Interviewer: The target is the CRISPR-associated endonuclease Cas2 from Bifidobacterium crudilactis.

Target sequence: MLVIVAYDVNVGTPQGRRRLRLVAKMCKKYGQRVQNSVFECSVTPSDYLVLKHNLQQLIDTESDSLRYYNLGANYSNRIEHIGAQRHLPTDDVMMV

Starting minibinder: SEKKIDRLIEKAIKQIRKLARKGGGDSELIQELRAILQELRAAIESMPKDSPDYKRYKEKFEAMRDVLKLMARQ

Designer: All structures and binding outcomes here are computed predictions, not assay measurements.

Interviewer: The first step changes the binder's arginine 17 to lysine, arginine 65 to threonine and arginine 73 to methionine. Arg17 rests on target Leu2 and forms a salt bridge with Glu40; the others make little contact. Is affinity gained or lost?

Designer: Predicted affinity is lost, so the starting design stays. No reliable binding position emerges. Shorter lysine may reach Glu40 less well, but the mutations aren't separated.

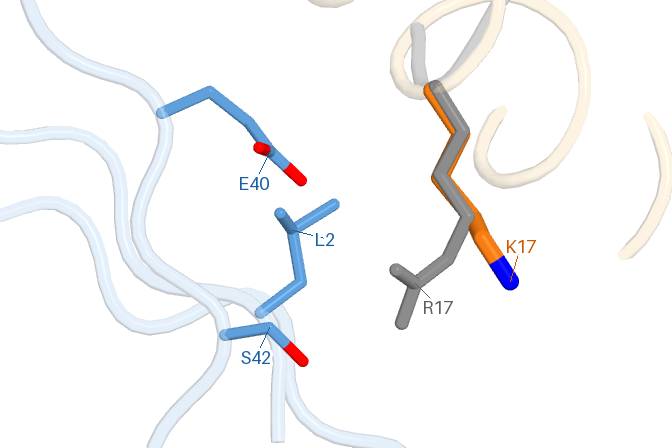
Arginine 17 to lysine, overlaid on the earlier pose, with the old side chain gray, the new orange, and target Leu2, Glu40 and Ser42 blue. Each close-up shows one of several predicted models, with close polar atoms joined by dashes; some don't hold up in repeat predictions, and the text doesn't count them.

Interviewer: What is the net effect of lysine 60 to methionine? Lys60, in helix 3, only grazes target Gly72, Ala73 and Asn77.

Designer: A large predicted gain, making this the running best. Met60 lies against target Leu71 and Arg78, and binder Arg65 reaches target Val96. An uncharged, greasy chain probably suits that leucine and avoids repelling the arginine.

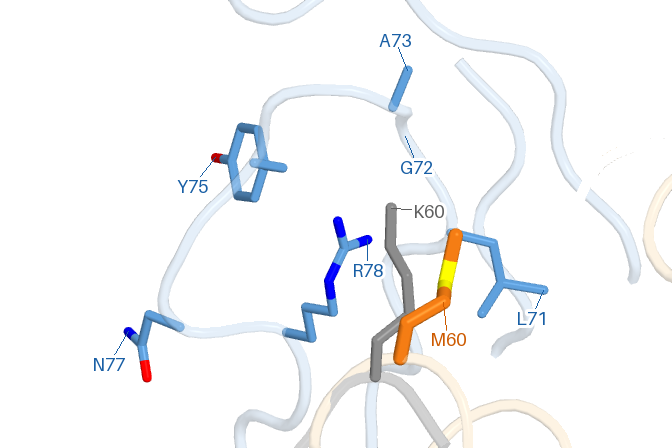
Lysine 60 to methionine, near target Leu71, Asn77 and Arg78.

Interviewer: Is arginine 17 to lysine, with glycine 23 to alanine and arginine 73 to methionine, worth synthesizing? Arg17 contacts target Leu2, Glu40 and Ser42; Gly23 brushes target Val34 and Gln35; Arg73 meets target Gln35 and Pro89.

Designer: No, it is expected to bind far worse, and its placement is uncertain. Both variants replacing these arginines suffer, and alanine may also strain the binder's loop.

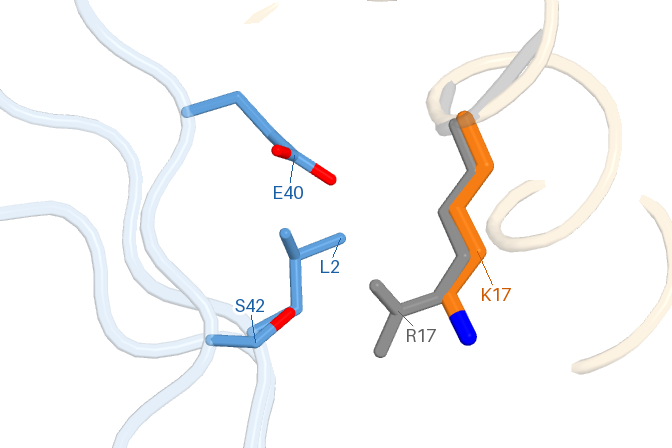
Arginine 17 to lysine, overlaid on the earlier pose beside target Leu2, Glu40 and Ser42.

Interviewer: Take glutamate 59 to asparagine, leucine 68 to valine and glutamine 74 to leucine. Leu68 leans on target Met94, while Glu59 and Gln74 skim target Arg78 and Gln35, respectively. Does this sacrifice strength?

Designer: Yes, a great deal of predicted strength, leaving no dependable pose. Valine is shorter and less suited to a helix, which might contribute.

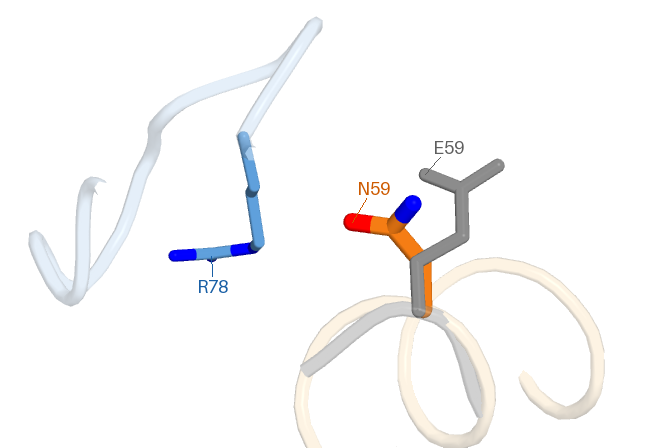
Glutamate 59 to asparagine, overlaid on the earlier pose beside target Arg78.

Interviewer: Ala20, in helix 1, touches target Glu40. Does alanine 20 to methionine cost anything?

Designer: No, computed binding roughly holds, and the running best stays. Met20 adds target Ile4 and Val34, and binder Ile16 meets target Leu71, but more contact brings no clear benefit.

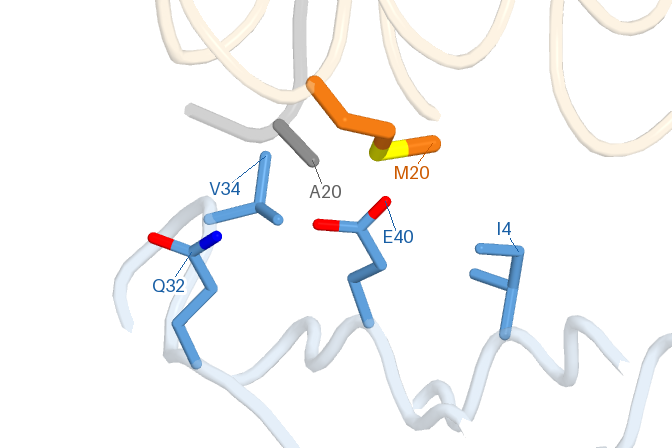
Alanine 20 to methionine, near target Ile4, Val34 and Glu40.

Interviewer: Next come isoleucine 16 to leucine, methionine 60 to aspartate and methionine 71 to asparagine. Ile16 makes faint contact, Met60 covers target Leu71 and Arg78, and Met71 meets target Val34 and Gln35. Does affinity rise or fall?

Designer: Modelled affinity falls sharply, with no trustworthy placement. Making two hydrophobic contact residues polar is a plausible cause.

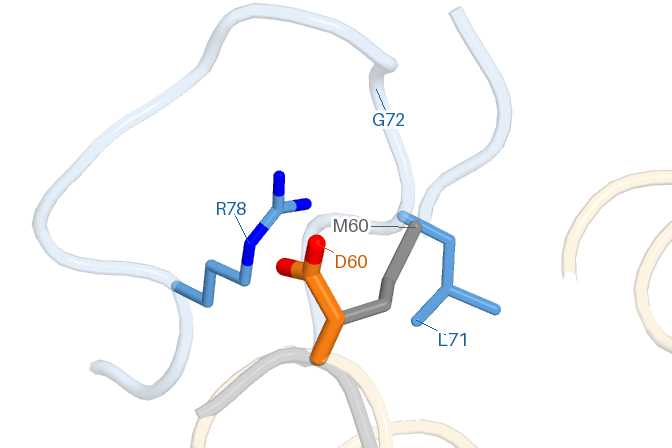
Methionine 60 to aspartate, overlaid on the earlier pose beside target Leu71, Gly72 and Arg78.

Interviewer: What is the net effect of alanine 20 to methionine, methionine 71 to leucine and glutamine 74 to asparagine? Ala20 touches target Glu40. Met71 touches target Val34 and makes a backbone hydrogen bond to Gln35, which binder Gln74 grazes.

Designer: A predicted gain, and all three carry forward. Met20 spans target Leu2, Ile4, Val34 and Glu40. Binder Leu71 keeps the hydrogen bond but leaves Val34, and binder Asn74 stays peripheral. Since Met20 alone changes little, the other mutations or the combination presumably matter.

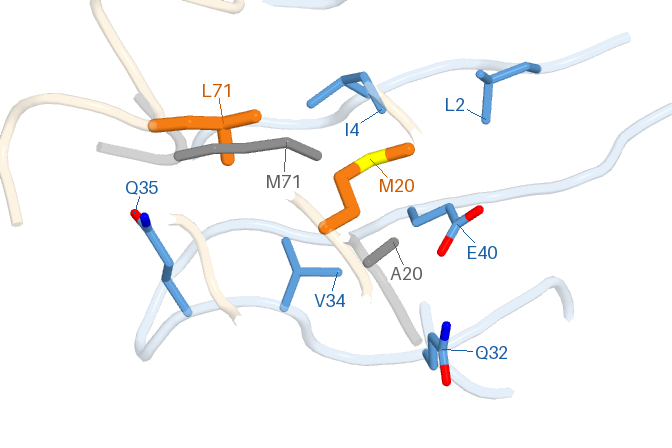
Alanine 20 to methionine and methionine 71 to leucine, near target Leu2, Ile4, Val34, Gln35 and Glu40.

Interviewer: Gln38, in helix 2, sits against target Val96. Is glutamine 38 to arginine worth making?

Designer: No, predicted binding is much worse. Arg38 finds no stable partner, and binder Asp66 and Lys69 lose target Leu88 and Met94. A long, charged chain seems ill suited beside this hydrophobic tail.

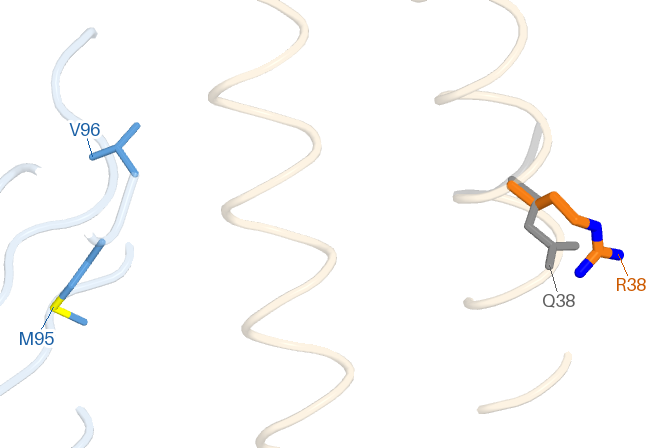
Glutamine 38 to arginine, near target Met95 and Val96.

Interviewer: Consider isoleucine 13 to proline, methionine 20 to isoleucine and alanine 63 to leucine. Ile13 touches target Leu71, Met20 the patch around target Ile4, and Ala63 target Arg78 and Ile79. Is strength sacrificed?

Designer: Yes, computed strength drops. Leu63 reaches more residues, but the binder shifts, Ile20 misses target Leu2, and Met60 leaves target Leu71. Crowding at 63 or proline distorting helix 1 could be responsible.

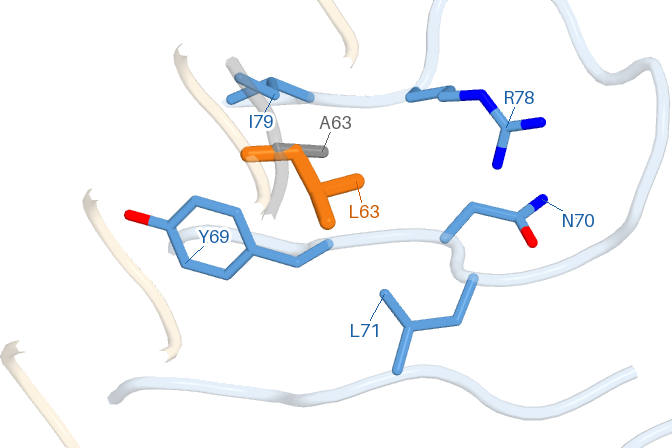
Alanine 63 to leucine, near target Tyr69, Leu71, Arg78 and Ile79.

Interviewer: Is there a cost to arginine 34 to lysine, arginine 56 to aspartate and aspartate 66 to glutamate? The arginines skim target Val96 and Asn74, respectively; Asp66 contacts target Tyr69 and Leu88.

Designer: No, predicted binding improves, giving a new running best despite some lost contacts. Asp56 forms a salt bridge with target Arg78, Glu66 keeps Tyr69, and Lys34 remains marginal. The charge pair may explain it, though it isn't isolated.

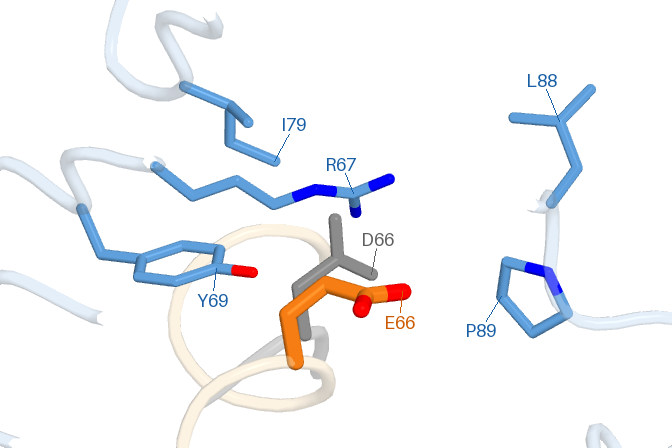
Aspartate 66 to glutamate, near target Arg67, Tyr69 and Leu88.

Interviewer: Binder Lys69 has no consistent partner. Does lysine 69 to glutamate gain or lose affinity?

Designer: Neither; predicted affinity is about level, so it isn't kept. Glu69 meets target Met94 and Glu66 pairs with target Arg67, perhaps offset by Met20 losing target Leu2.

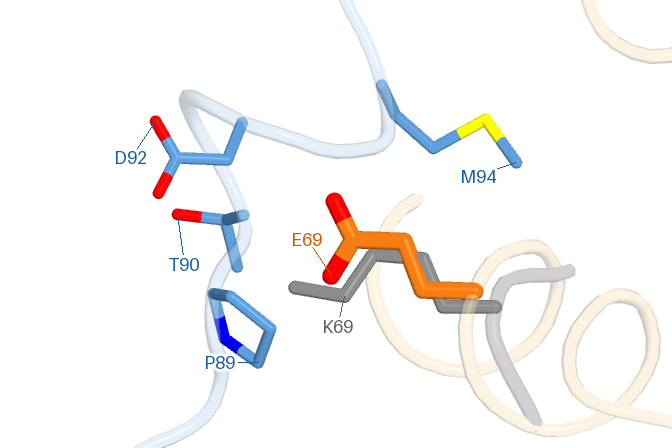
Lysine 69 to glutamate, near target Pro89, Asp92 and Met94.

Interviewer: What is the net result of isoleucine 16 to proline, lysine 34 to arginine and lysine 69 to arginine? Ile16 brushes target Leu71, Lys34 brushes the target's tail, and Lys69 is unengaged.

Designer: A large computed loss, without a convincing pose. Proline probably disrupts helix 1, though the other mutations can't be excluded.

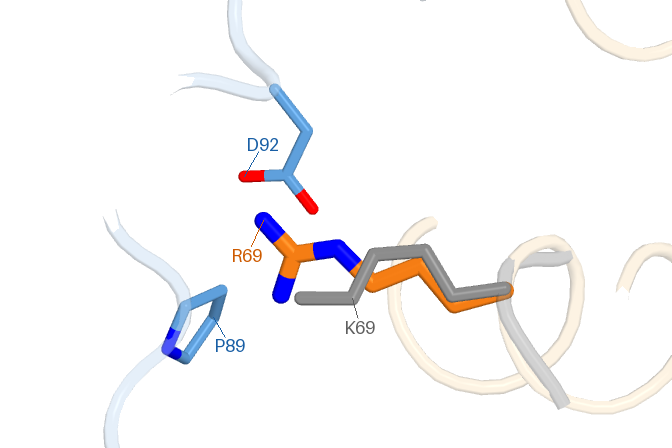
Lysine 69 to arginine, overlaid on the earlier pose beside target Pro89 and Asp92.

Interviewer: The binder's terminal Asn74 rests on target Gln35. Does asparagine 74 to glycine merit synthesis?

Designer: Probably not; modelled binding looks unchanged, so asparagine stays. Glycine hardly reaches Gln35, but binder Gly23 gains a backbone hydrogen bond there, possibly compensating.

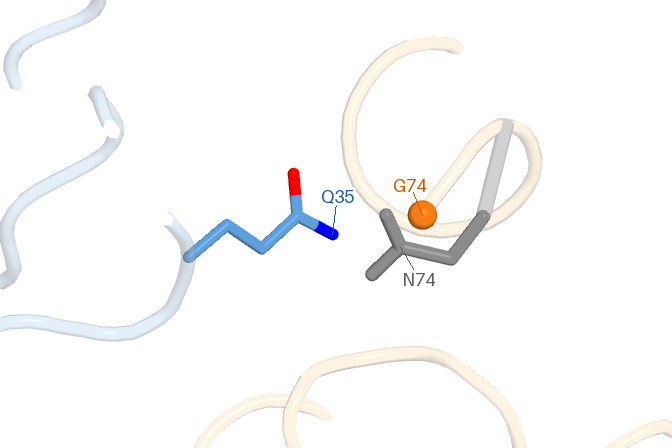
Asparagine 74 to glycine, near target Gln35.

Interviewer: Do glutamate 62 to lysine, alanine 63 to lysine and leucine 71 to methionine sacrifice strength? Ala63 sits on target Ile79, which Glu62 grazes, and binder Leu71 skims target Gln35.

Designer: Yes, predicted strength falls steeply. Lys63 hydrogen-bonds to the target backbone at Asn70 and Asn77, but Asp56 and Met60 both lose target Arg78. Added bulk and positive charge may displace that arginine.

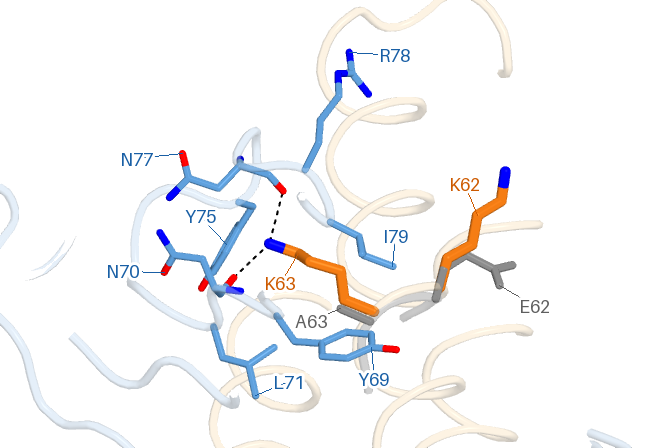
Alanine 63 to lysine and glutamate 62 to lysine, near target Asn70, Asn77, Arg78 and Ile79.

Interviewer: Asp53, in helix 3, has no lasting target contact. Does aspartate 53 to arginine cost us anything?

Designer: No, it gains predicted binding and joins the running best. Arg53 has no steady partner either, so contacts don't explain this.

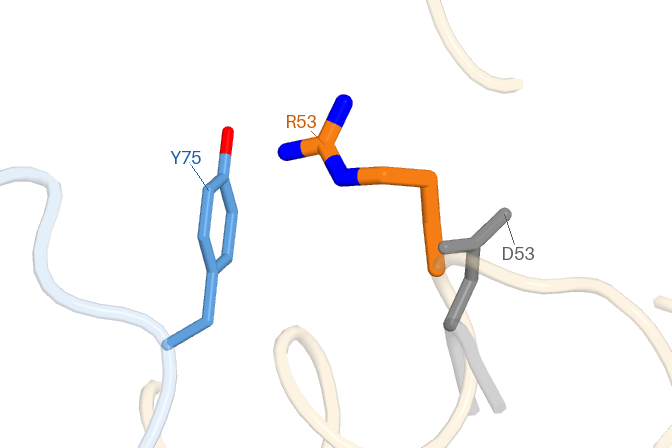
Aspartate 53 to arginine, with target Tyr75.

Interviewer: Ala63 rests on target Ile79. Does alanine 63 to isoleucine raise or lower affinity?

Designer: It greatly lowers computed affinity, although Ile63 adds target Tyr69, Asn70, Leu71 and Arg78. This single mutation suggests there is room only for something small, consistent with the leucine and lysine variants.

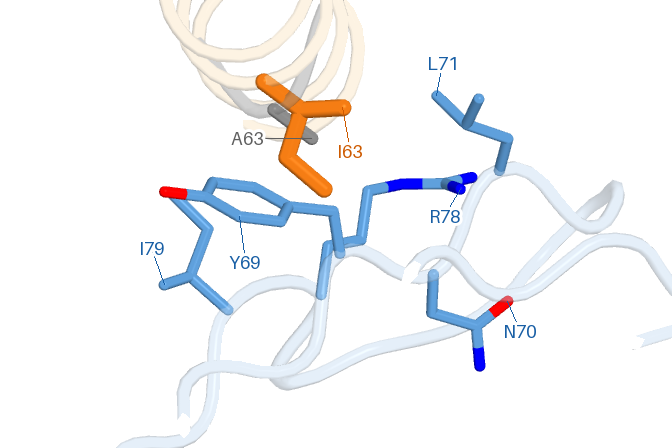
Alanine 63 to isoleucine, near target Tyr69, Leu71, Arg78 and Ile79.

Interviewer: Ile16, in helix 1, lightly touches target Leu71. What is the net effect of isoleucine 16 to leucine?

Designer: A predicted gain, and it is kept. Leu16 touches just as lightly, while binder Leu71 regains its backbone hydrogen bond to target Gln35. Leucine may suit the helix better, suggesting that the earlier loss involving it comes from its companion mutations.

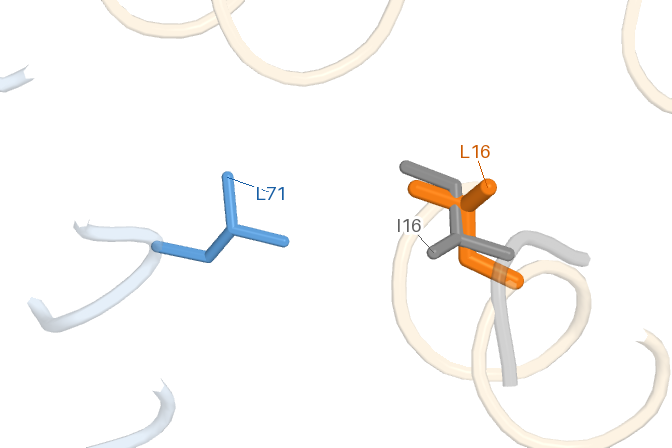
Isoleucine 16 to leucine, near target Leu71.

Interviewer: Which design is best overall?

Designer: That one, predicted to bind far better than the start: SEKKIDRLIEKAIKQLRKLMRKGGGDSELIQELKAILQELRAAIESMPKDSPRYKDYKEMFEAMREVLKLLARN

It carries Leu16, Met20, Lys34, Arg53, Asp56, Met60, Glu66, Leu71 and Asn74.

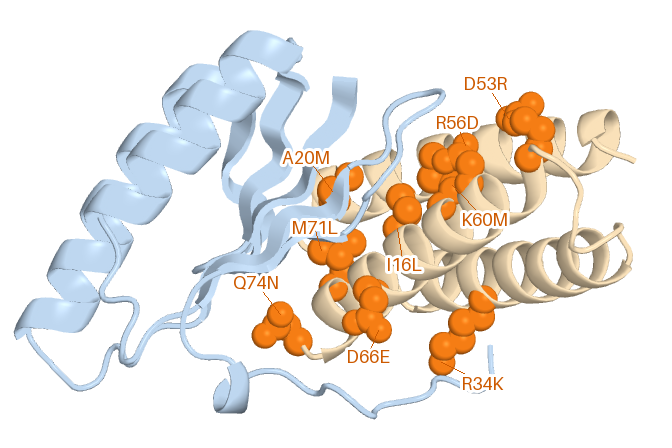
The final complex, with the target pale blue, the binder pale orange and side chains that differ from the start as orange spheres.

Interviewer: What does this target want from a binder?

Designer: The predictions favor hydrophobic contact flanked by complementary charges. The clearest case is methionine at 60, against target Leu71 and Arg78. Binder Met20, Val67 and Leu70 cover the target's strands at Ile4, Val34, Tyr69 and Ala6, while binder Leu37, Gln38, Phe61 and Arg65 hold target Val96. Salt bridges join Arg17 to target Glu40 and Asp56 to target Arg78, though neither is tested alone. Leucine at 16 and arginine at 53 help with little or no direct contact.

They disfavor bulk at 63 and arginine at 38. Less certainly, because those mutations come in groups, they disfavor proline in helix 1, polar replacements at 60 and 71, and added positive charge facing target Arg78.